The surface this nanobody covers is a strand, some loop residues and the neighboring helices of a PqqD family protein from Brevibacillus, where hydrophobic side chains lie among charged and polar ones. Every structure and every change in binding described here comes from computation, with nothing measured.

The target: MRIFTKKQHRNLLTMRPILAKRITLEKTEEGISTVIIPRDSWLERLSVRYLRQPAVFRIKLDTLGSYVITRCTGAHTVAEIADEIRHEFGEQAEPVLPRLSQFLQMIDSNQWVTWREHE

The starting nanobody, numbered sequentially rather than by an antibody scheme: QVQLQESGGGTVQPGGSLKLSCSAAPEFTLSIGHVGWFRQAPGQEREFVAGIIVIGGTTYYADSVKGRFTISRDNAMNAVYLQMNSVKAEDTAVYYCAAKGFSFPTSRPEDYDYWGQGTQVTVSS

A model of the two together, with the target as the first chain:
Amino acid sequence: MRIFTKKQHRNLLTMRPILAKRITLEKTEEGISTVIIPRDSWLERLSVRYLRQPAVFRIKLDTLGSYVITRCTGAHTVAEIADEIRHEFGEQAEPVLPRLSQFLQMIDSNQWVTWREHE
Amino acid sequence: QVQLQESGGGTVQPGGSLKLSCSAAPEFTLSIGHVGWFRQAPGQEREFVAGIIVIGGTTYYADSVKGRFTISRDNAMNAVYLQMNSVKAEDTAVYYCAAKGFSFPTSRPEDYDYWGQGTQVTVSS
Repeated sequence: MRIFTKKQHRNLLTMRPILAKRITLEKTEEGISTVIIPRDSWLERLSVRYLRQPAVFRIKLDTLGSYVITRCTGAHTVAEIADEIRHEFGEQAEPVLPRLSQFLQMIDSNQWVTWREHE
Repeated sequence: QVQLQESGGGTVQPGGSLKLSCSAAPEFTLSIGHVGWFRQAPGQEREFVAGIIVIGGTTYYADSVKGRFTISRDNAMNAVYLQMNSVKAEDTAVYYCAAKGFSFPTSRPEDYDYWGQGTQVTVSS
């Protein structure tokens, strides 16, 4: 579900992001995760096979991004994640809600997450 | 470890244009989520100029450069560029490329982990 349409943006705080099944997280340093994204469309498979491109994208997160992505389990609402970020990171993360919303929009548009509305 | 290298600096007349480049070793697609351009005039703090989120290509700008500067990347993600148009005397500074792991966009220099050595841009008649 694409949560960032105009029809649904006001419900963001109660939605629960869930990392998509195709996405793998690899812990590469203390508190740092790398997102592994398979290049598995038929065009990407051709580019891997015939143009010798890597089979996956590897995207290193920073500490704040890693904190958020590891909480994309369906157990936490966006509001809860925002409150936890304020507690854990303080001023480093401010203004939390606009910035978190932008991050979630980016990962949703790239299909890294799906959403659940209620527990 | 990521090492950044800026190029393209030099002297340009007011109202002119200049294009800066930033390259990384290893390539940007291996470790980098955000690339930003910062600048520092003598006696000033480093200030944010423009940023790009490497995945997806979303760009954002300081108000002082909106409409005049454009940040972009090549399709192979080997370089990030800053196109500077309609330059002004106040654009004179050392320009730095910076990068950080993917997360929230930010304009604060302290949030970026990797920095180039800088390239001088001088706007003069």

Each round edits the incumbent, the best design so far.

Would T29S/S103K/R108E hurt how this binder sticks? In CDR1, Thr29 grazes the target's Arg58; in CDR3, Ser103 hydrogen-bonds to the target's Asp62, while Arg108 has no steady partner. Yes, it is predicted to hurt badly, and no reliable pose emerges. Losing the serine's bond may matter, but the three edits cannot be separated.

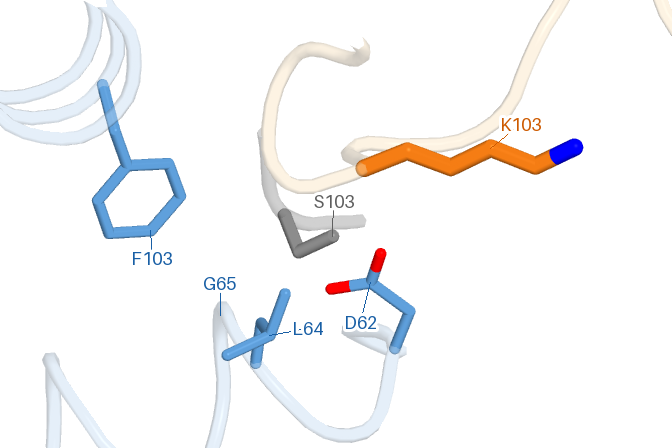
S103K near target Asp62, Leu64, Gly65 and Phe103, with the old side chain gray, the new one orange and target residues blue. Only one of the repeated predictions is pictured each time, with dashes for its possible hydrogen bonds; the description keeps to bonds found in a majority of the models.

Where does G101H belong: stronger binder, weaker binder, or no change? Gly101, in CDR3, only brushes target Lys60, Leu61 and Asp62. Essentially no change is predicted, so the incumbent stays. Histidine settles against all three residues, a reminder that added contact need not bring a gain.

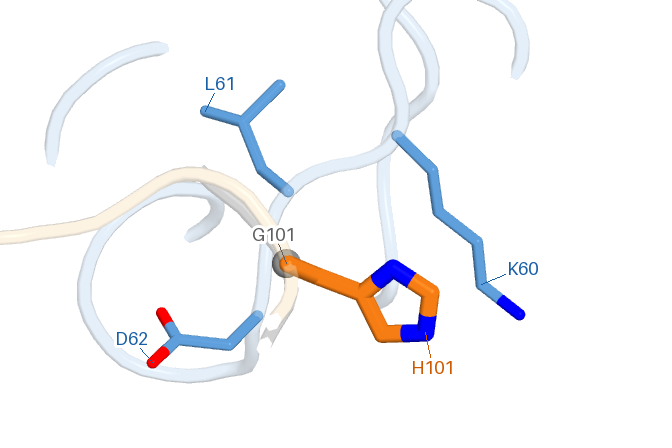
G101H beside target Lys60, Leu61 and Asp62.

Is G101Y/S103M/T106E predicted to improve, impair, or maintain binding? It replaces that same glycine, the serine bonded to target Asp62, and CDR3's Thr106, which skims target Arg99. It is expected to impair binding severely, leaving the binder without a convincing placement. Methionine cannot reproduce the serine's hydroxyl bond, though either other edit could contribute.

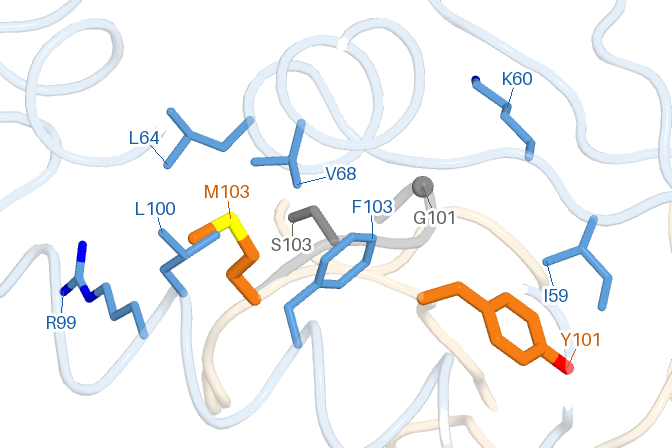
S103M and G101Y, with target residues including Lys60, Leu64, Arg99 and Phe103.

Should we expect D111S to leave binding intact, or change it? Asp111 sits in CDR3 without a lasting target contact. The prediction is a change for the worse. Serine finds no partner either, and binder Ser103 now rests against target Asp62. These contacts do not explain the loss.

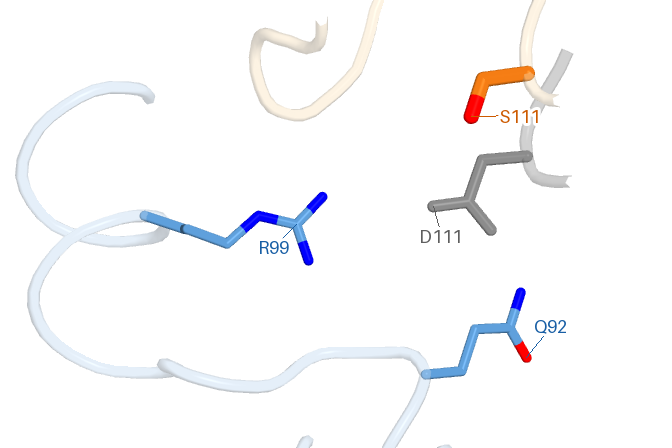
D111S with target Gln92 and Arg99.

Is S103R expected to increase affinity? This time the serine bonded to target Asp62 changes alone. No; a large decrease is expected, with no dependable pose. Arginine near aspartate sounds attractive, but this spot probably needs a small side chain, which would also fit the lysine and methionine rounds.

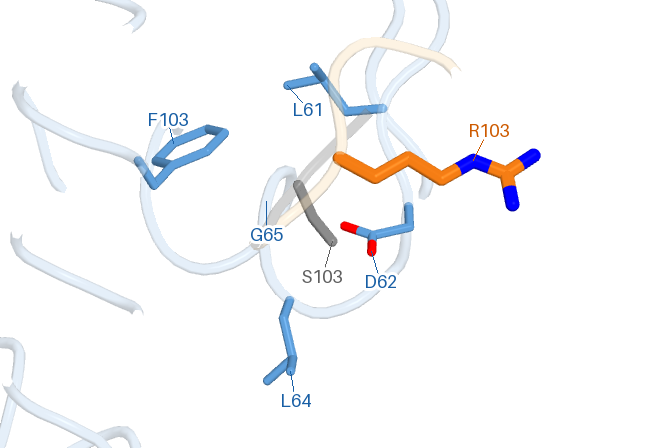
S103R among target Leu61, Asp62, Leu64, Gly65 and Phe103.

Suppose someone predicts that G56F binds better than the incumbent: do you agree? Gly56, in CDR2, makes no consistent contact with the target. Agree; it is predicted to bind better, and becomes the incumbent. The new ring lies against target Met106, Asn110 and Trp112, plausibly burying a largely hydrophobic patch that glycine cannot reach.

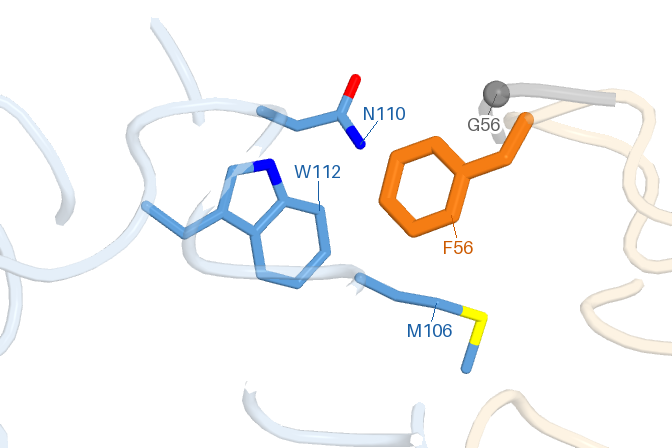
G56F with target Met106, Asn110 and Trp112.

Would F102T/F104Y/D111S, all in CDR3, weaken the binder's hold? Phe102 nestles among target Ile59, Leu61, Phe103, Met106, Ile107 and Trp112, and its backbone hydrogen-bonds to the target's at Lys60 and Asp62. Binder Phe104 meets target Leu64, Val68, Arg99, Leu100 and Phe103, while binder Asp111 now grazes target Gln92.

Yes, the predicted damage is large, and no trustworthy pose remains. Threonine probably underfills one hydrophobic pocket while tyrosine brings a hydroxyl into the other, but D111S, already unfavorable alone, may share the blame.

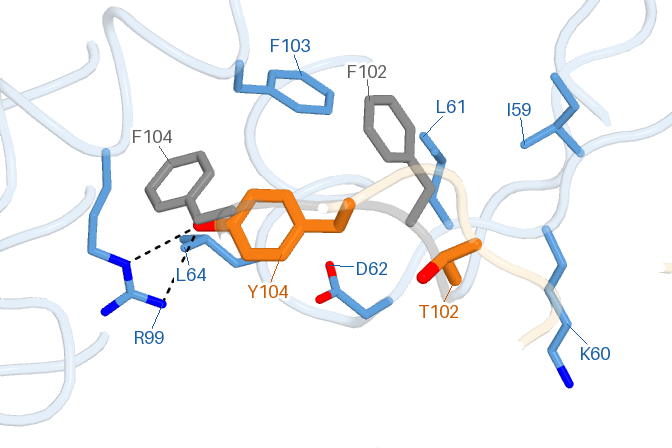
F102T and F104Y, with target residues including Ile59, Leu61, Leu64 and Phe103.

Which bin takes I53V: stronger, weaker, or unchanged? Ile53, in CDR2, leans on target Met106. Binding is computed to be about unchanged, and the incumbent keeps isoleucine. Valine still reaches that methionine, so the extra carbon appears dispensable. Meanwhile, binder Ser103 shifts its packing from target Leu64 to Asp62 and hydrogen-bonds to the backbone of target Gly65.

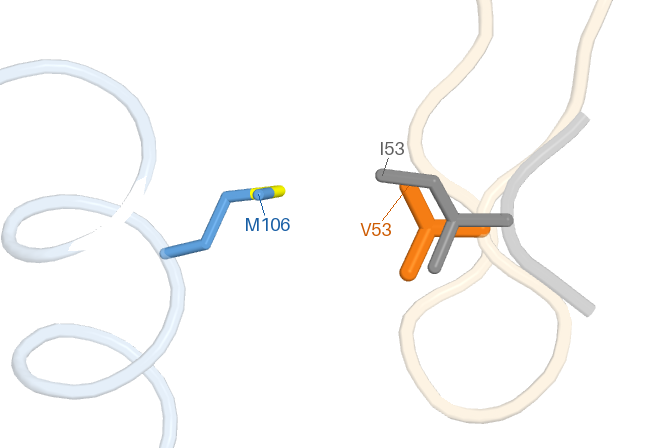
I53V beside target Met106.

What is your prediction for F28R/G101H/P105F: does it improve, impair, or maintain binding? Phe28, in CDR1, has no steady contact; in CDR3, Gly101 brushes target Lys60 through Asp62, and Pro105 makes a backbone hydrogen bond to target Arg99. It is predicted to improve binding, and all three edits join G56F in the incumbent.

In the binder, Arg28 finds no partner, His101 presses on the stretch that glycine only brushes, and Phe105 keeps the backbone bond. Binder Ser103 trades packing on target Leu64 for Asp62, and binder Arg108 stops packing against target Gln92. It is tempting to credit histidine, but G101H alone is computed to be neutral in the starting design, so the gain belongs to the combination.

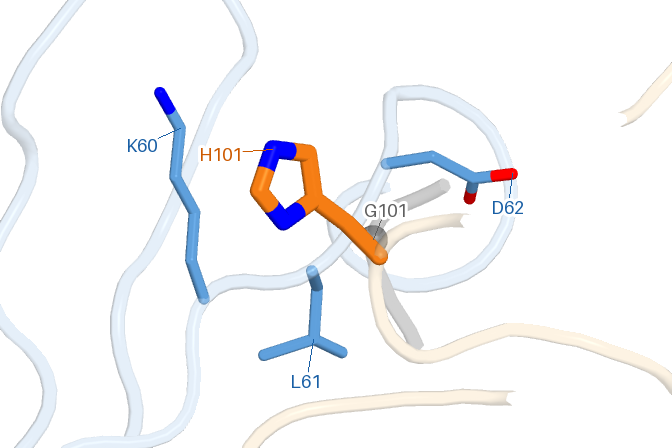
G101H with target Lys60, Leu61 and Asp62.

Should we expect binding to stay intact with F56Y/T58H/F105D, or to change? Binder Phe56 covers target Met106, Asn110 and Trp112, CDR2's Thr58 just reaches that methionine, and binder Phe105 has its backbone bond to target Arg99. Expect a change, much for the worse, with no credible pose. Added polarity near hydrophobic surface could be responsible, though no edit is isolated.

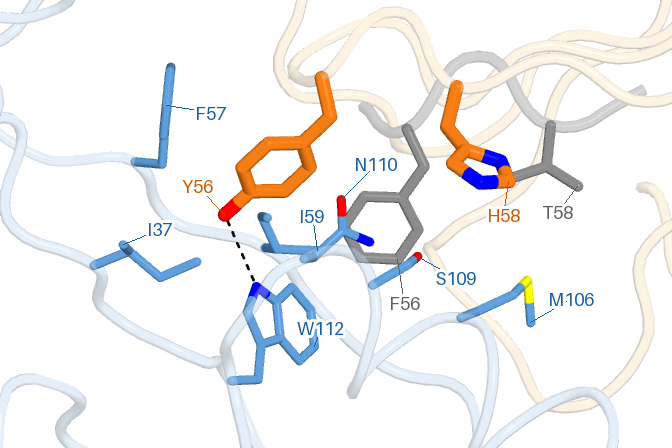
F56Y and T58H, with target residues including Met106, Asn110 and Trp112.

Is I53P/S103R/F105Y expected to raise affinity? The binder's Ile53, Ser103 and Phe105 engage target Met106, Asp62 and Arg99, respectively. No; a steep fall is expected, and the binder cannot be placed reliably. S103R does similar harm alone and may suffice here, so we learn little about its companions.

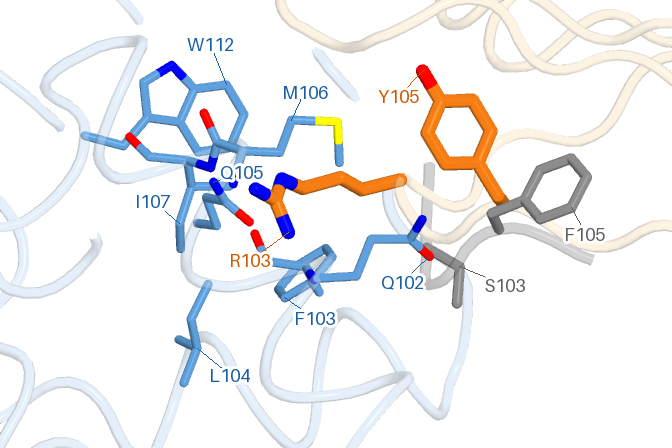
S103R and F105Y, with the variant laid onto the earlier design's pose, near target residues including Gln102, Phe103 and Met106.

Here is a claim: F102L/F104W/R108H beats the incumbent. Agree or disagree? Binder Phe102 and Phe104 fill the pockets around target Leu61 and Leu100, respectively, and binder Arg108 hydrogen-bonds to the backbone of target Gln92. Disagree; modelled binding is far worse.

Leucine preserves the backbone bonds but loses target Phe103, Met106 and Ile107. Tryptophan gives up target Val68 and reaches Ile85 and Ala93, while histidine holds nothing steadily. A poorer fit in the pockets seems likely, although the lost arginine bond may also count.

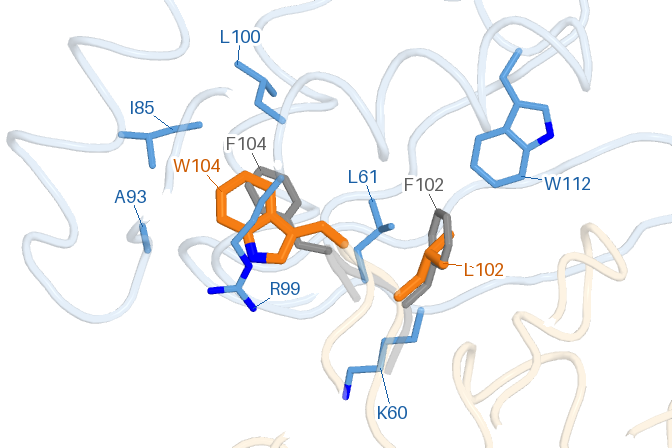
F102L and F104W, with target residues including Leu61, Ile85, Ala93 and Trp112.

Would T58F/F102T/F104L hurt binding? Binder Thr58 lightly touches target Met106, and the two CDR3 phenylalanines occupy their pockets. Yes, it is predicted to hurt greatly, and the pose changes. Binder Phe58 now meets target Leu61, Asp62, Phe103 and Met106; binder Thr102 has no stable contact; and binder Leu104 moves to target Ser109 and Asn110. Removing both rings plausibly frees CDR3 from its seat.

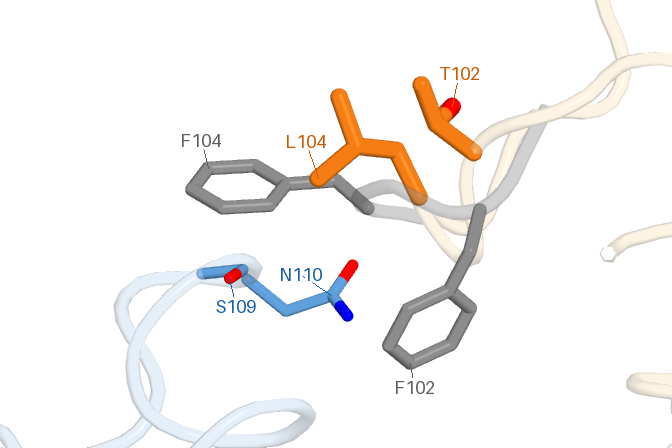
F102T and F104L, with the old binder laid onto the new pose, near target Ser109 and Asn110.

How would you sort I32S/F56D/F105P: stronger, weaker, or no change? CDR1's Ile32 skims target Arg58 and Ile59, binder Phe56 covers the patch around target Trp112, and binder Phe105 has a backbone bond to target Arg99. Much weaker, by prediction.

Serine rests on target Ile59, and the restored proline keeps the backbone bond while meeting target Gln102 and Met106. Aspartate merely grazes target Asn110. Uncovering the patch is a plausible cost, though the other edits may contribute.

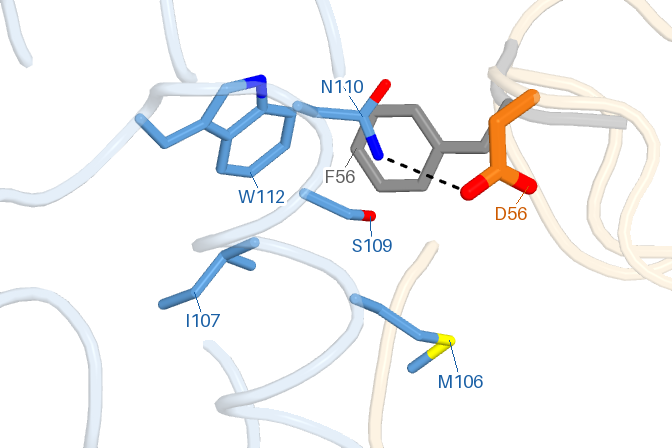
F56D with target Met106, Ile107, Ser109, Asn110 and Trp112.

Is F102W expected to improve, impair, or maintain binding? Binder Phe102 sits between the target's strand and the helix bearing Met106. The edit is predicted to impair binding sharply. Tryptophan keeps the backbone bonds and most neighbors but loses target Met106, while binder Tyr60 gains contact with target Gln102. With the smaller leucine and threonine also appearing only in losing designs, this single edit suggests a pocket closely matched to phenylalanine.

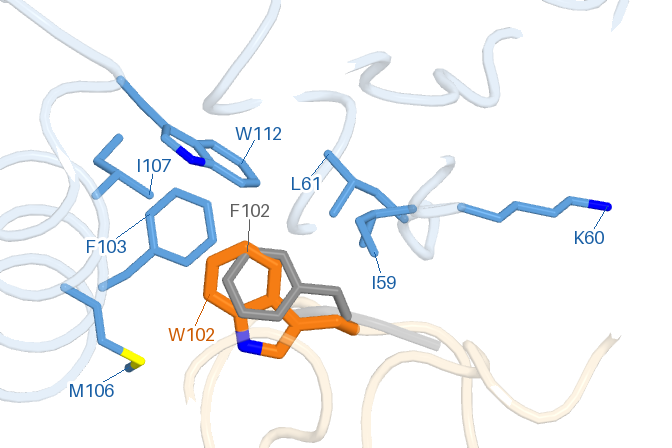
F102W among target residues including Ile59, Leu61, Phe103, Met106 and Trp112.

The best design overall is F28R/G56F/G101H/P105F, predicted to bind far better than the start, with a confidently modelled interface.

Its sequence: QVQLQESGGGTVQPGGSLKLSCSAAPERTLSIGHVGWFRQAPGQEREFVAGIIVIFGTTYYADSVKGRFTISRDNAMNAVYLQMNSVKAEDTAVYYCAAKHFSFFTSRPEDYDYWGQGTQVTVSS

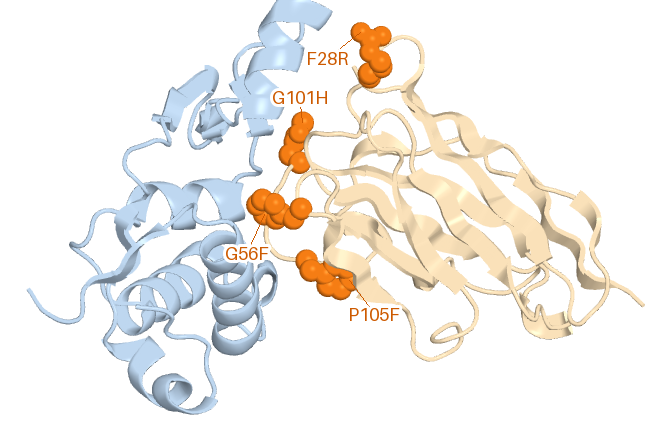
The whole final complex, with the target pale blue, the binder pale orange and side chains that differ from the start as orange spheres.

So what does this target want? The predictions favor phenylalanines at binder positions 102 and 104, the first also pairing its backbone with target Lys60 and Asp62; the case for 104 rests on contacts and combined edits. Between them they favor a small serine, hydrogen-bonded to target Asp62, which also forms a salt bridge with binder Lys100. In CDR2 they favor Phe56 over target Met106 and Trp112, with isoleucine or valine at binder position 53. The binder's Arg28, His101 and Phe105 are supported only as a set.

The predictions disfavor long side chains at binder position 103, resizing either pocket ring, and probably a charge at 56. They also warn against trading binder Asp111 for serine, even though it has no steady hold on the target.